The target was the secondary thiamine-phosphate synthase enzyme.

Target sequence: MHSIQIKTGSREAMIDITARLEELLRNQGTTTGLMTIYTPHTTTGLTINEGADPDVCRDILTHLRTMIPHQADFRHAEGNSDAHIKATLFGSSVQVIVHEGRLMLGTWQRIFLGEFDGPRSRTVWVKILG

Starting antibody Fv, with VH and VL each numbered sequentially: VH: QVQLVQSGAEVKKPGASVKVSCKGSGYTFTALYMHWVRQAPGQRLEWIGEIDLISGRAYYNQKFKGRVTLTVDISASTAYMELSSLRSEDTAVYYCARAEKVKGSDGRTYVWGQGTLVTVSS VL: DVVMTQSPLSLPVTPGEPASISCRSSQSILDLGPGATVNWYLQKPGQSPQLLIYGVSNRDSGVPDRFSGSGSGTDFTLKISRVEAEDVGVYYCMQNNRFSLTFGQGTKVEIK

Predicted structure:
């Protein structure tokens, strides 16, 4: 198992971690298999979505902020229930097929860490099977 | 609108190197991958390689491995192809090409640069 | 390695008549990874390739409806229902997938 450290610079962000994952894959030398990527944090999430147009990520964050405002009828003592909900919507893991030493992403796909309660130093766990 | 503008024609001697630039304009240069393709006179189009414009990681046709280097300067919105140890058979038009999304579809097309003639002669 | 094989390599035509160009892939595009497909290009002398058909059967913007593409698996066809003088040039099929672009040998279409 491998750990990747990501510094986040704002309260909410979608951070493209694809290059870090590709470097890890190259260093392991795996040509065929499965990469599983996991966030152990309850206020971050992982998703695979479009990285070609940066407005896609911007629109996702903007509309999540509209749908799940920071202030609402929440009971959580830390006051960050919006972050927990957004992290739940993204999910805690993604998987990518490894083929011919490459991550099998579609033409427009990148792997994003969603930060919903930053800025922080965040950990992403990675396991390569195969 | 995405446009790809390549550097001008070059004349080189055998054994030299050439570096061709491909400058992007339009809505996003950092759309993910740039391909390089060449066409020698009277020959088919031939794929040279691709570069991930975000990571700078390049993948090469085995035929060119060891002689070609693909790079990108994101701040200048420019991709580069350098071919070393030039031979007369490397005389060709060199193209950059980038995938373009088809609106309302899962399909893709390619935007091509205008081409760069590289002539290798003694 | 994927090999794209075109037939015929030379196609003299009379204006107003139909033309048909075949392209065969050495592997099914279903087996070439995500987003693998076949495009068709026309290259006129001294020009960069012009896209005609993307995704096997979709005409690019501004391409006349006399051009059509079809096929699946390993076998793909470009048809011109009525050839015009402006249609002369070299036609290429191209496989593209996540990894690479692979071109057929080209079919030179010329007026008799």
């Amino acid at each position: 198992m491998h750990s990747i450290q990501i510094k986040t610079g704002s309260r909410e962000a979608m951070i493209d971690i694809t290059a870090r994952l590709e470097e890890l894959l190259r260093n392991q030398g795996t040509t065929t298999g499965l990469m599983t990527i996991y966030t152990p944090h309850t206020t971050t999430g992982l998703t695979i979505n479009e990285g070609a147009d940066p407005d896609v990520c911007r629109d996702i964050l903007t509309h999540l902020r509209t749908m799940i405002p920071h202030q609402a009828d929440f009971r959580h003592a830390e006051g960050n229930s919006d972050a927990h909900i957004k992290a739940t919507l993204f999910g805690s893991s993604v998987q990518v097929i490894v083929h011919e030493g490459r991550l099998m992403l579609g033409t427009w796909q990148r792997i994003f860490l969603g930060e919903f309660d930053g800025p922080r130093s965040r950990t992403v766990w990675v396991k390569i099977l195969g | 609108q995405v446009q790809l503008v390549q550097s001008g024609a070059e004349v080189k001697k055998p054994g030299a190197s050439v570096k061709v630039s491909c400058k992007g304009s339009g809505y996003t240069f950092t759309a993910l991958y740039m391909h390089w393709v060449r066409q020698a006179p009277g020959q088919r189009l031939e794929w040279i390689g691709e570069i991930d414009l975000i990571s700078g990681r390049a993948y090469y046709n085995q035929k060119f491995k060891g002689r070609v280097t693909l790079t990108v300067d994101i701040s200048a919105s420019t991709a580069y192809m350098e071919l070393s140890s030039l031979r007369s058979e490397d005389t060709a038009v060199y193209y950059c090409a980038r995938a373009e999304k088809v609106k309302g579809s899962d399909g893709r097309t390619y935007v091509w640069g205008q081409g760069t003639l590289v002539t290798v002669s003694s | 390695d994927v090999v794209m094989t075109q037939s015929p390599l030379s196609l003299p035509v009379t204006p107003g008549e139909p033309a048909s160009i075949s392209c065969r892939s050495s592997q099914s595009i279903l087996d070439l990874g995500p987003g693998a497909t076949v495009n068709w290009y026309l290259q006129k002398p001294g020009q960069s390739p012009q896209l005609l058909i993307y995704g096997v059967s979709n005409r690019d913007s501004g391409v006349p409806d006399r051009f059509s593409g079809s096929g699946s698996g390993t076998d793909f066809t470009l048809k011109i229902s009525r050839v015009e003088a402006e249609d002369v040039g070299v036609y290429y099929c191209m496989q593209n997938n996540r990894f690479s672009l692979t071109f057929g040998q080209g079919t030179k279409v010329e007026i008799k």

Nothing here was measured; every structure and outcome is a computed prediction.

## Design 1: VL Gly35Asp

The edit VL Gly35Asp, in CDR-L1, increased predicted affinity. The starting Fv could not be placed reliably on the target, whereas in the new design VL Asp35 rested against target Gly106 and hydrogen-bonded to the backbone and side chain of Thr107. A short carboxylate suits the amide and hydroxyl donors of such a loop, and it probably supplied an anchor that glycine could not. This design became the parent sequence.

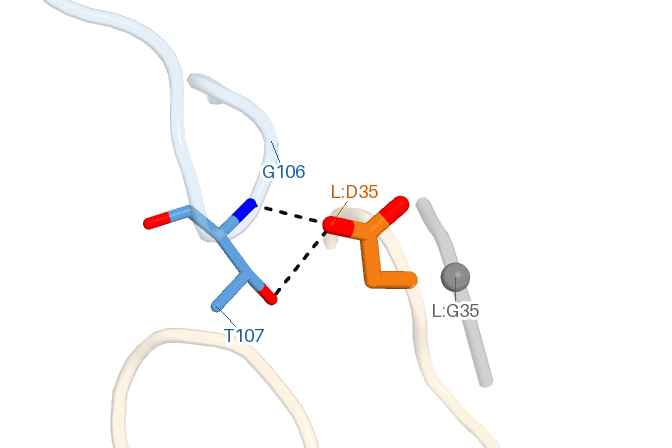
VL Gly35Asp, with the old residue in gray, the new side chain in orange and target Gly106 and Thr107 in blue. Throughout, dashed lines are the polar contacts of just the one model drawn; the text goes by what most predictions agree on, which may be fewer bonds.

## Design 2: VH Tyr27Arg

VH Tyr27Arg, in CDR-H1, left predicted affinity essentially unchanged. The tyrosine had lain against target Asp53 and hydrogen-bonded to it, while the arginine found no lasting partner. VL Pro34 also lost its contact with target Gly106. The contacts did not explain why these losses were tolerated, and the edit was not kept.

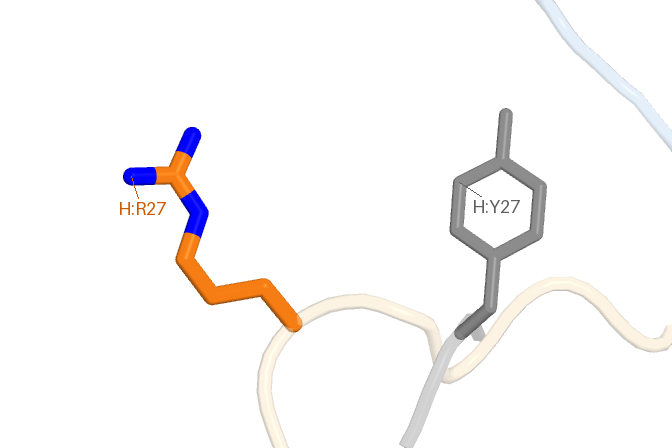
VH Tyr27Arg, with the old binder superimposed on the new pose and no target residue near enough to draw.

## Design 3: VH Ile54Gln

With VH Ile54Gln in CDR-H2, the Fv was a better predicted binder. Isoleucine had only grazed target Asp16 and Arg110, and glutamine made no persistent contact, so no specific interaction accounted for the gain. A polar amide may simply have suited these charged surroundings better than a hydrocarbon did. The edit entered the parent sequence.

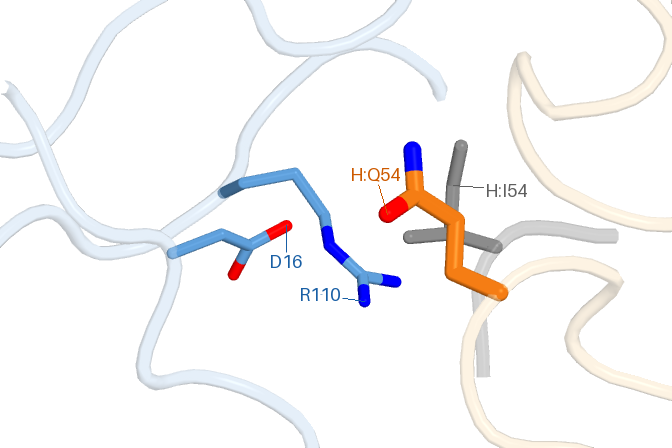
VH Ile54Gln near target Asp16 and Arg110.

## Design 4: VH Leu32Thr

The CDR-H1 edit VH Leu32Thr was computed to be strongly unfavorable. Leucine had nestled against target Ala52, Trp108 and Arg110, and with threonine the complex no longer had a dependable predicted arrangement. The shorter, more polar side chain presumably could not fill the space among these residues. Leucine was retained.

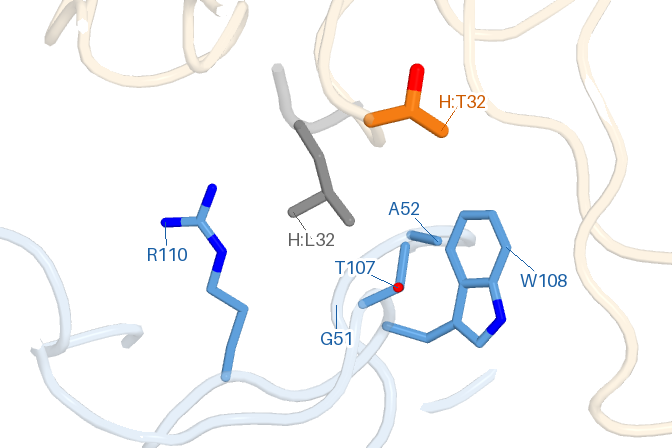
VH Leu32Thr among target Gly51, Ala52, Thr107, Trp108 and Arg110.

## Design 5: VH Leu32Gln

At the same position, VH Leu32Gln gave a poorer predicted binder than the parent sequence. Glutamine still reached target Trp108 but lacked leucine's packing against Ala52 and Arg110. The penalty was smaller than with threonine, suggesting that length preserved part of the fit, while the rest depended on leucine's nonpolar, branched tip. The edit was discarded.

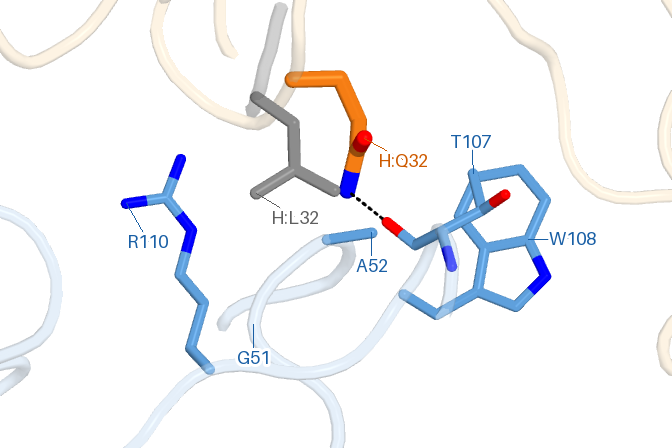
VH Leu32Gln among target Gly51, Ala52, Thr107, Trp108 and Arg110.

## Design 6: VH Ser55Ile

VH Ser55Ile, in CDR-H2, was computed to be roughly neutral. Serine had just brushed Ala19 on a target helix, and the larger isoleucine packed against it. Elsewhere, VH Arg108 lost its hydrogen bond to target Thr107, which may have offset the added nonpolar contact. The parent sequence kept serine.

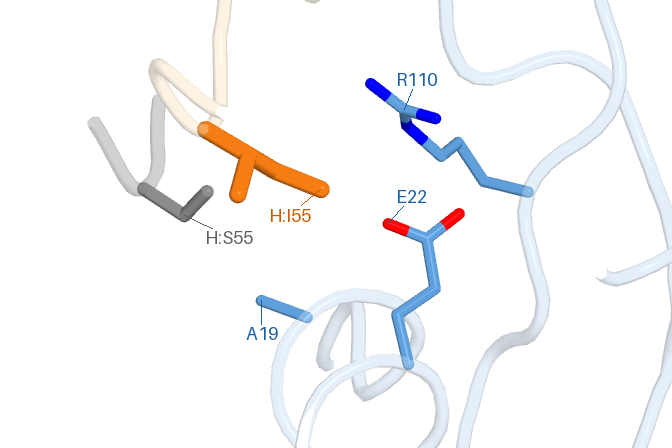
VH Ser55Ile beside target Ala19, Glu22 and Arg110.

## Design 7: VL Phe99Tyr

After VL Phe99Tyr in CDR-L3, predicted affinity decreased. The phenyl ring had lain against target Arg102 and Met104. Tyrosine kept the Arg102 contact and hydrogen-bonded to the backbone of target Leu103, but it no longer packed against Met104, and VL Arg98 came close to the similarly charged target Arg110. The new bond apparently did not repay the lost packing and possible repulsion, so phenylalanine stayed.

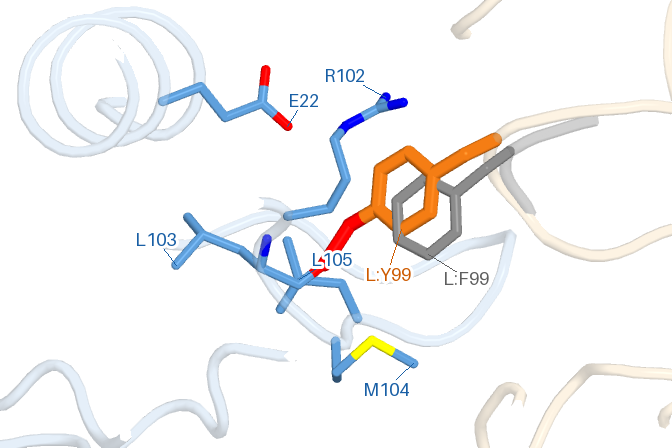
VL Phe99Tyr with target Glu22 and the stretch from Arg102 to Leu105.

## Design 8: VL Arg98Leu

The neighboring edit, VL Arg98Leu, was far inferior by the score. Arginine had formed a salt bridge with target Glu22, although it also sat near the positive Arg102. With leucine, the model gave no trustworthy binding geometry. The ion pair probably helped orient the Fv and outweighed the nearby repulsion. Arginine remained in the parent sequence.

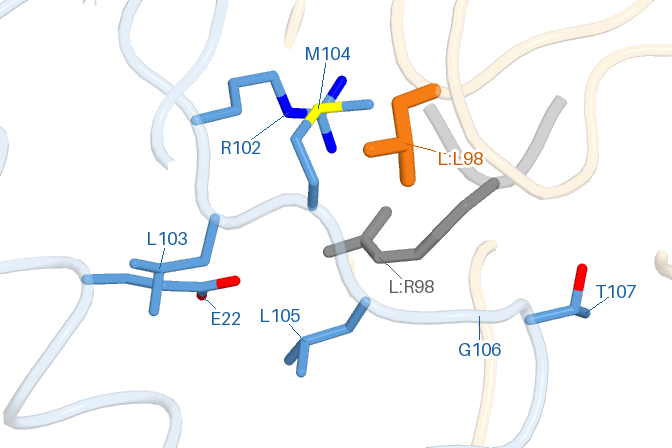
VL Arg98Leu with target Glu22 and the loop from Arg102 to Thr107.

## Design 9: VH Glu50Tyr

In CDR-H2, VH Glu50Tyr was computed to be unfavorable. A salt bridge to target Arg102 gave way to a glancing contact. Other interactions appeared: VH Arg57 paired with target Glu23, and VL Arg98, no longer close to target Arg102, packed against Leu105 and hydrogen-bonded to the Gly106 backbone. These gains did not compensate, suggesting that Arg102 was best met by a negative charge. The edit was dropped.

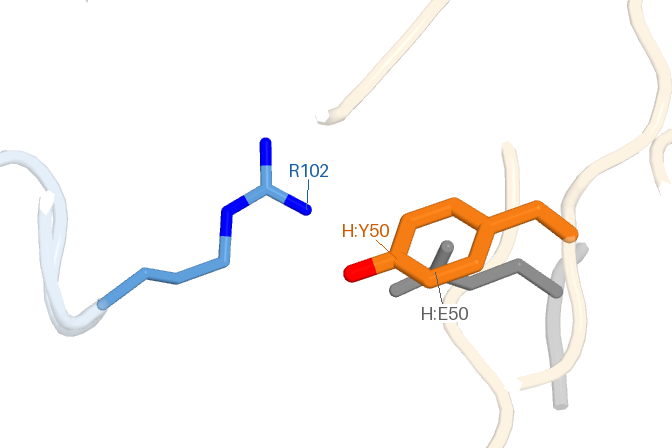
VH Glu50Tyr opposite target Arg102.

## Design 10: VH Glu100Met

VH Glu100Met, in CDR-H3, decreased predicted affinity. Both side chains only skimmed target Trp108, so the contacts left the result unexplained. An effect on the conformation or charge balance of the loop was possible. Glutamate was kept.

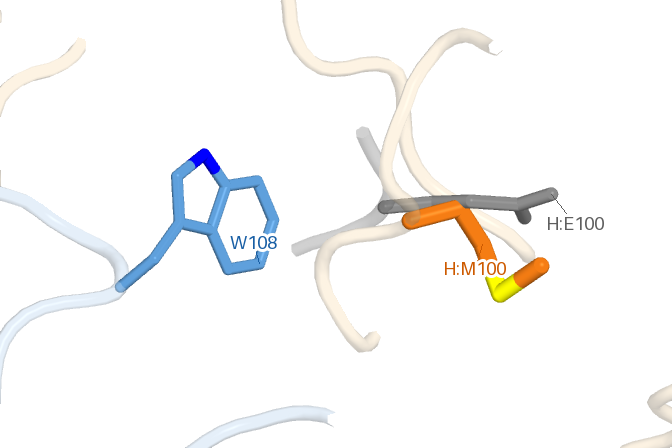
VH Glu100Met near target Trp108.

## Design 11: VH Arg57Tyr

The design carrying VH Arg57Tyr in CDR-H2 was superior by the score. Arginine had hydrogen-bonded to the backbone of target Glu22 and packed against Glu22 and Arg26, placing its positive charge beside that of Arg26. Tyrosine gave up the Glu22 contacts but lay against Arg26 and hydrogen-bonded to it, and VH Tyr59 now did the same. Replacing a repelling cation with a neutral aromatic ring probably made this helical arginine easier to engage. The edit joined the parent sequence.

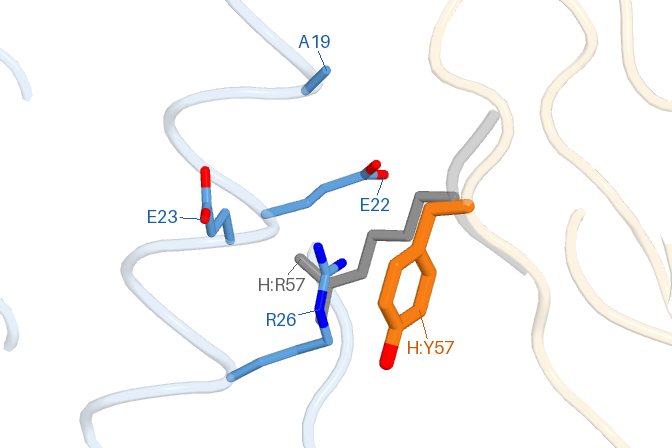
VH Arg57Tyr alongside target Ala19, Glu22, Glu23 and Arg26.

## Design 12: VH Lys101Leu

With VH Lys101Leu in CDR-H3, predicted affinity decreased sharply. Lysine had both packed against target Trp108 and formed a salt bridge with target Glu50. Leucine preserved only the packing, and VH Tyr59 lost its hold on target Arg26. Hydrophobic bulk seemed able to replace the lysine's aliphatic stem but not its charged tip. The parent sequence was unchanged.

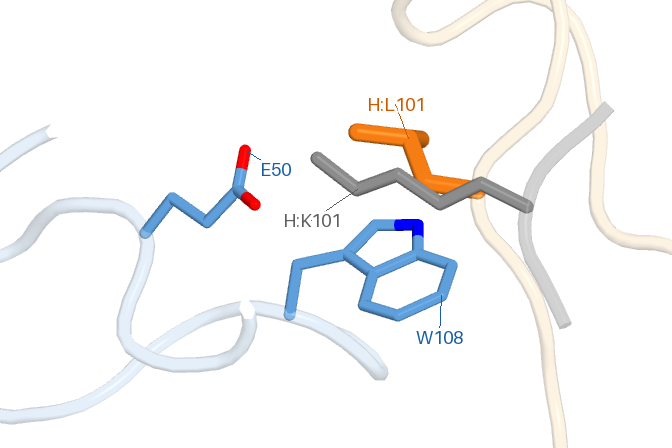
VH Lys101Leu with target Glu50 and Trp108.

## Design 13: VH Asp52Tyr

The CDR-H2 edit VH Asp52Tyr produced a much poorer predicted binder. Aspartate had formed a salt bridge with target Arg110 despite lying near the acidic Glu22, whereas tyrosine merely rested against Arg110. VH Tyr57 gained packing with target Glu22 and Glu23, and the VH Ala58 backbone bonded to target Arg26. However, VH Tyr59 lost Arg26, and VH Ala99 lost target Trp108. The missing ion pair and a shift around the bulky ring may both have contributed. Aspartate was retained.

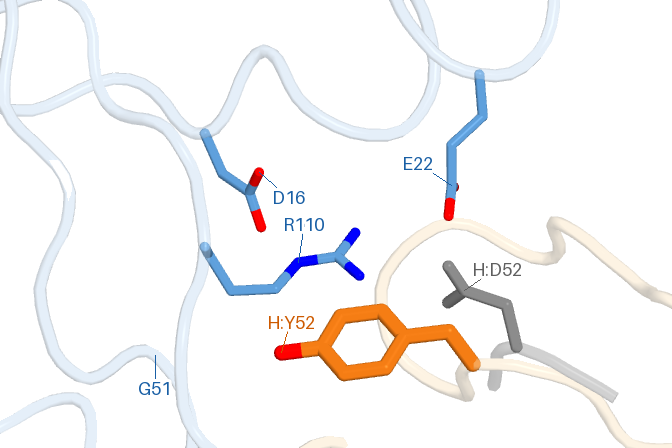
VH Asp52Tyr amid target Asp16, Glu22, Gly51 and Arg110.

## Design 14: VL Asp35Thr

Back in CDR-L1, VL Asp35Thr was computed to be highly unfavorable. Aspartate's packing against target Gly106 and its hydrogen bonds to Thr107 disappeared, leaving threonine in marginal contact with target Met104. Packing was also lost between VL Pro34 and target Leu105, and between VH Tyr59 and target Arg26. Taken with the glycine variant, this suggested that the loop called for the carboxylate's acceptor geometry, beyond small size or polarity alone. The edit was not adopted.

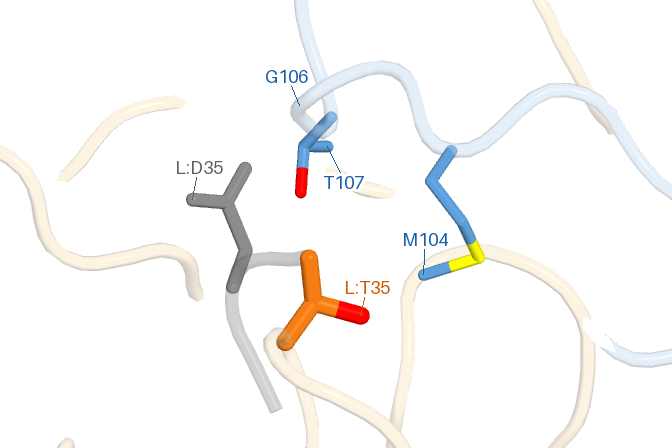
VL Asp35Thr beside target Met104, Gly106 and Thr107.

## The final design and the target's preferences

Design 11 was the best overall. It combined VL Gly35Asp, VH Ile54Gln and VH Arg57Tyr and was a far better predicted binder than the starting Fv, although its interface was modelled with only moderate confidence.

Final sequence: VH: QVQLVQSGAEVKKPGASVKVSCKGSGYTFTALYMHWVRQAPGQRLEWIGEIDLQSGYAYYNQKFKGRVTLTVDISASTAYMELSSLRSEDTAVYYCARAEKVKGSDGRTYVWGQGTLVTVSS VL: DVVMTQSPLSLPVTPGEPASISCRSSQSILDLGPDATVNWYLQKPGQSPQLLIYGVSNRDSGVPDRFSGSGSGTDFTLKISRVEAEDVGVYYCMQNNRFSLTFGQGTKVEIK

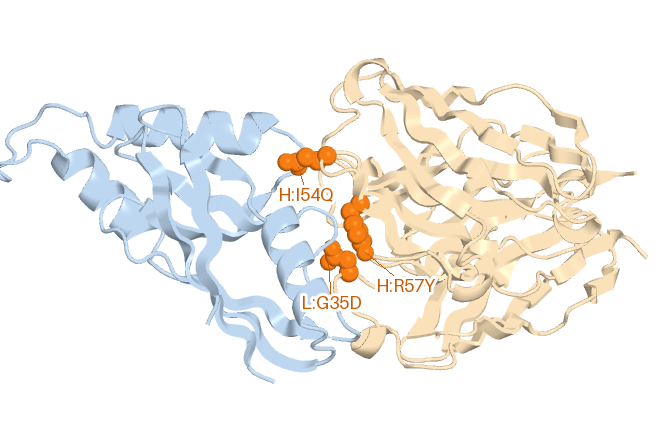
The whole final complex, with the target in pale blue, the binder in pale orange and the side chains that differ from the start as orange spheres.

The predictions favored a close fit to the target loop from Arg102 to Trp108. This meant an aspartate at VL 35 to accept hydrogen bonds from target Thr107, a leucine at VH 32 against target Ala52 and Trp108, and a phenylalanine at VL 99 against target Arg102 and Met104. VL Pro34, VH Ala99 and VH Arg108 also lined this loop but were never varied.

They also favored complementary charges: VL Arg98 with target Glu22, VH Lys101 with target Glu50, VH Glu50 with target Arg102, and VH Asp52 with target Arg110. Neutral hydrogen-bonding side chains were preferred at VH 57, where tyrosine joined VH Tyr59 on target Arg26, and at VH 54, where glutamine bonded to target Arg110 in the final model.

The predictions disfavored trading a salt bridge for hydrophobic or aromatic bulk, adding polarity at VH 32 or VL 99, and setting a positive charge at VH 57 beside target Arg26. Glycine or threonine at VL 35 and methionine at VH 100 also fared worse. An added contact was no guarantee of higher predicted affinity, particularly when an existing one was lost in exchange.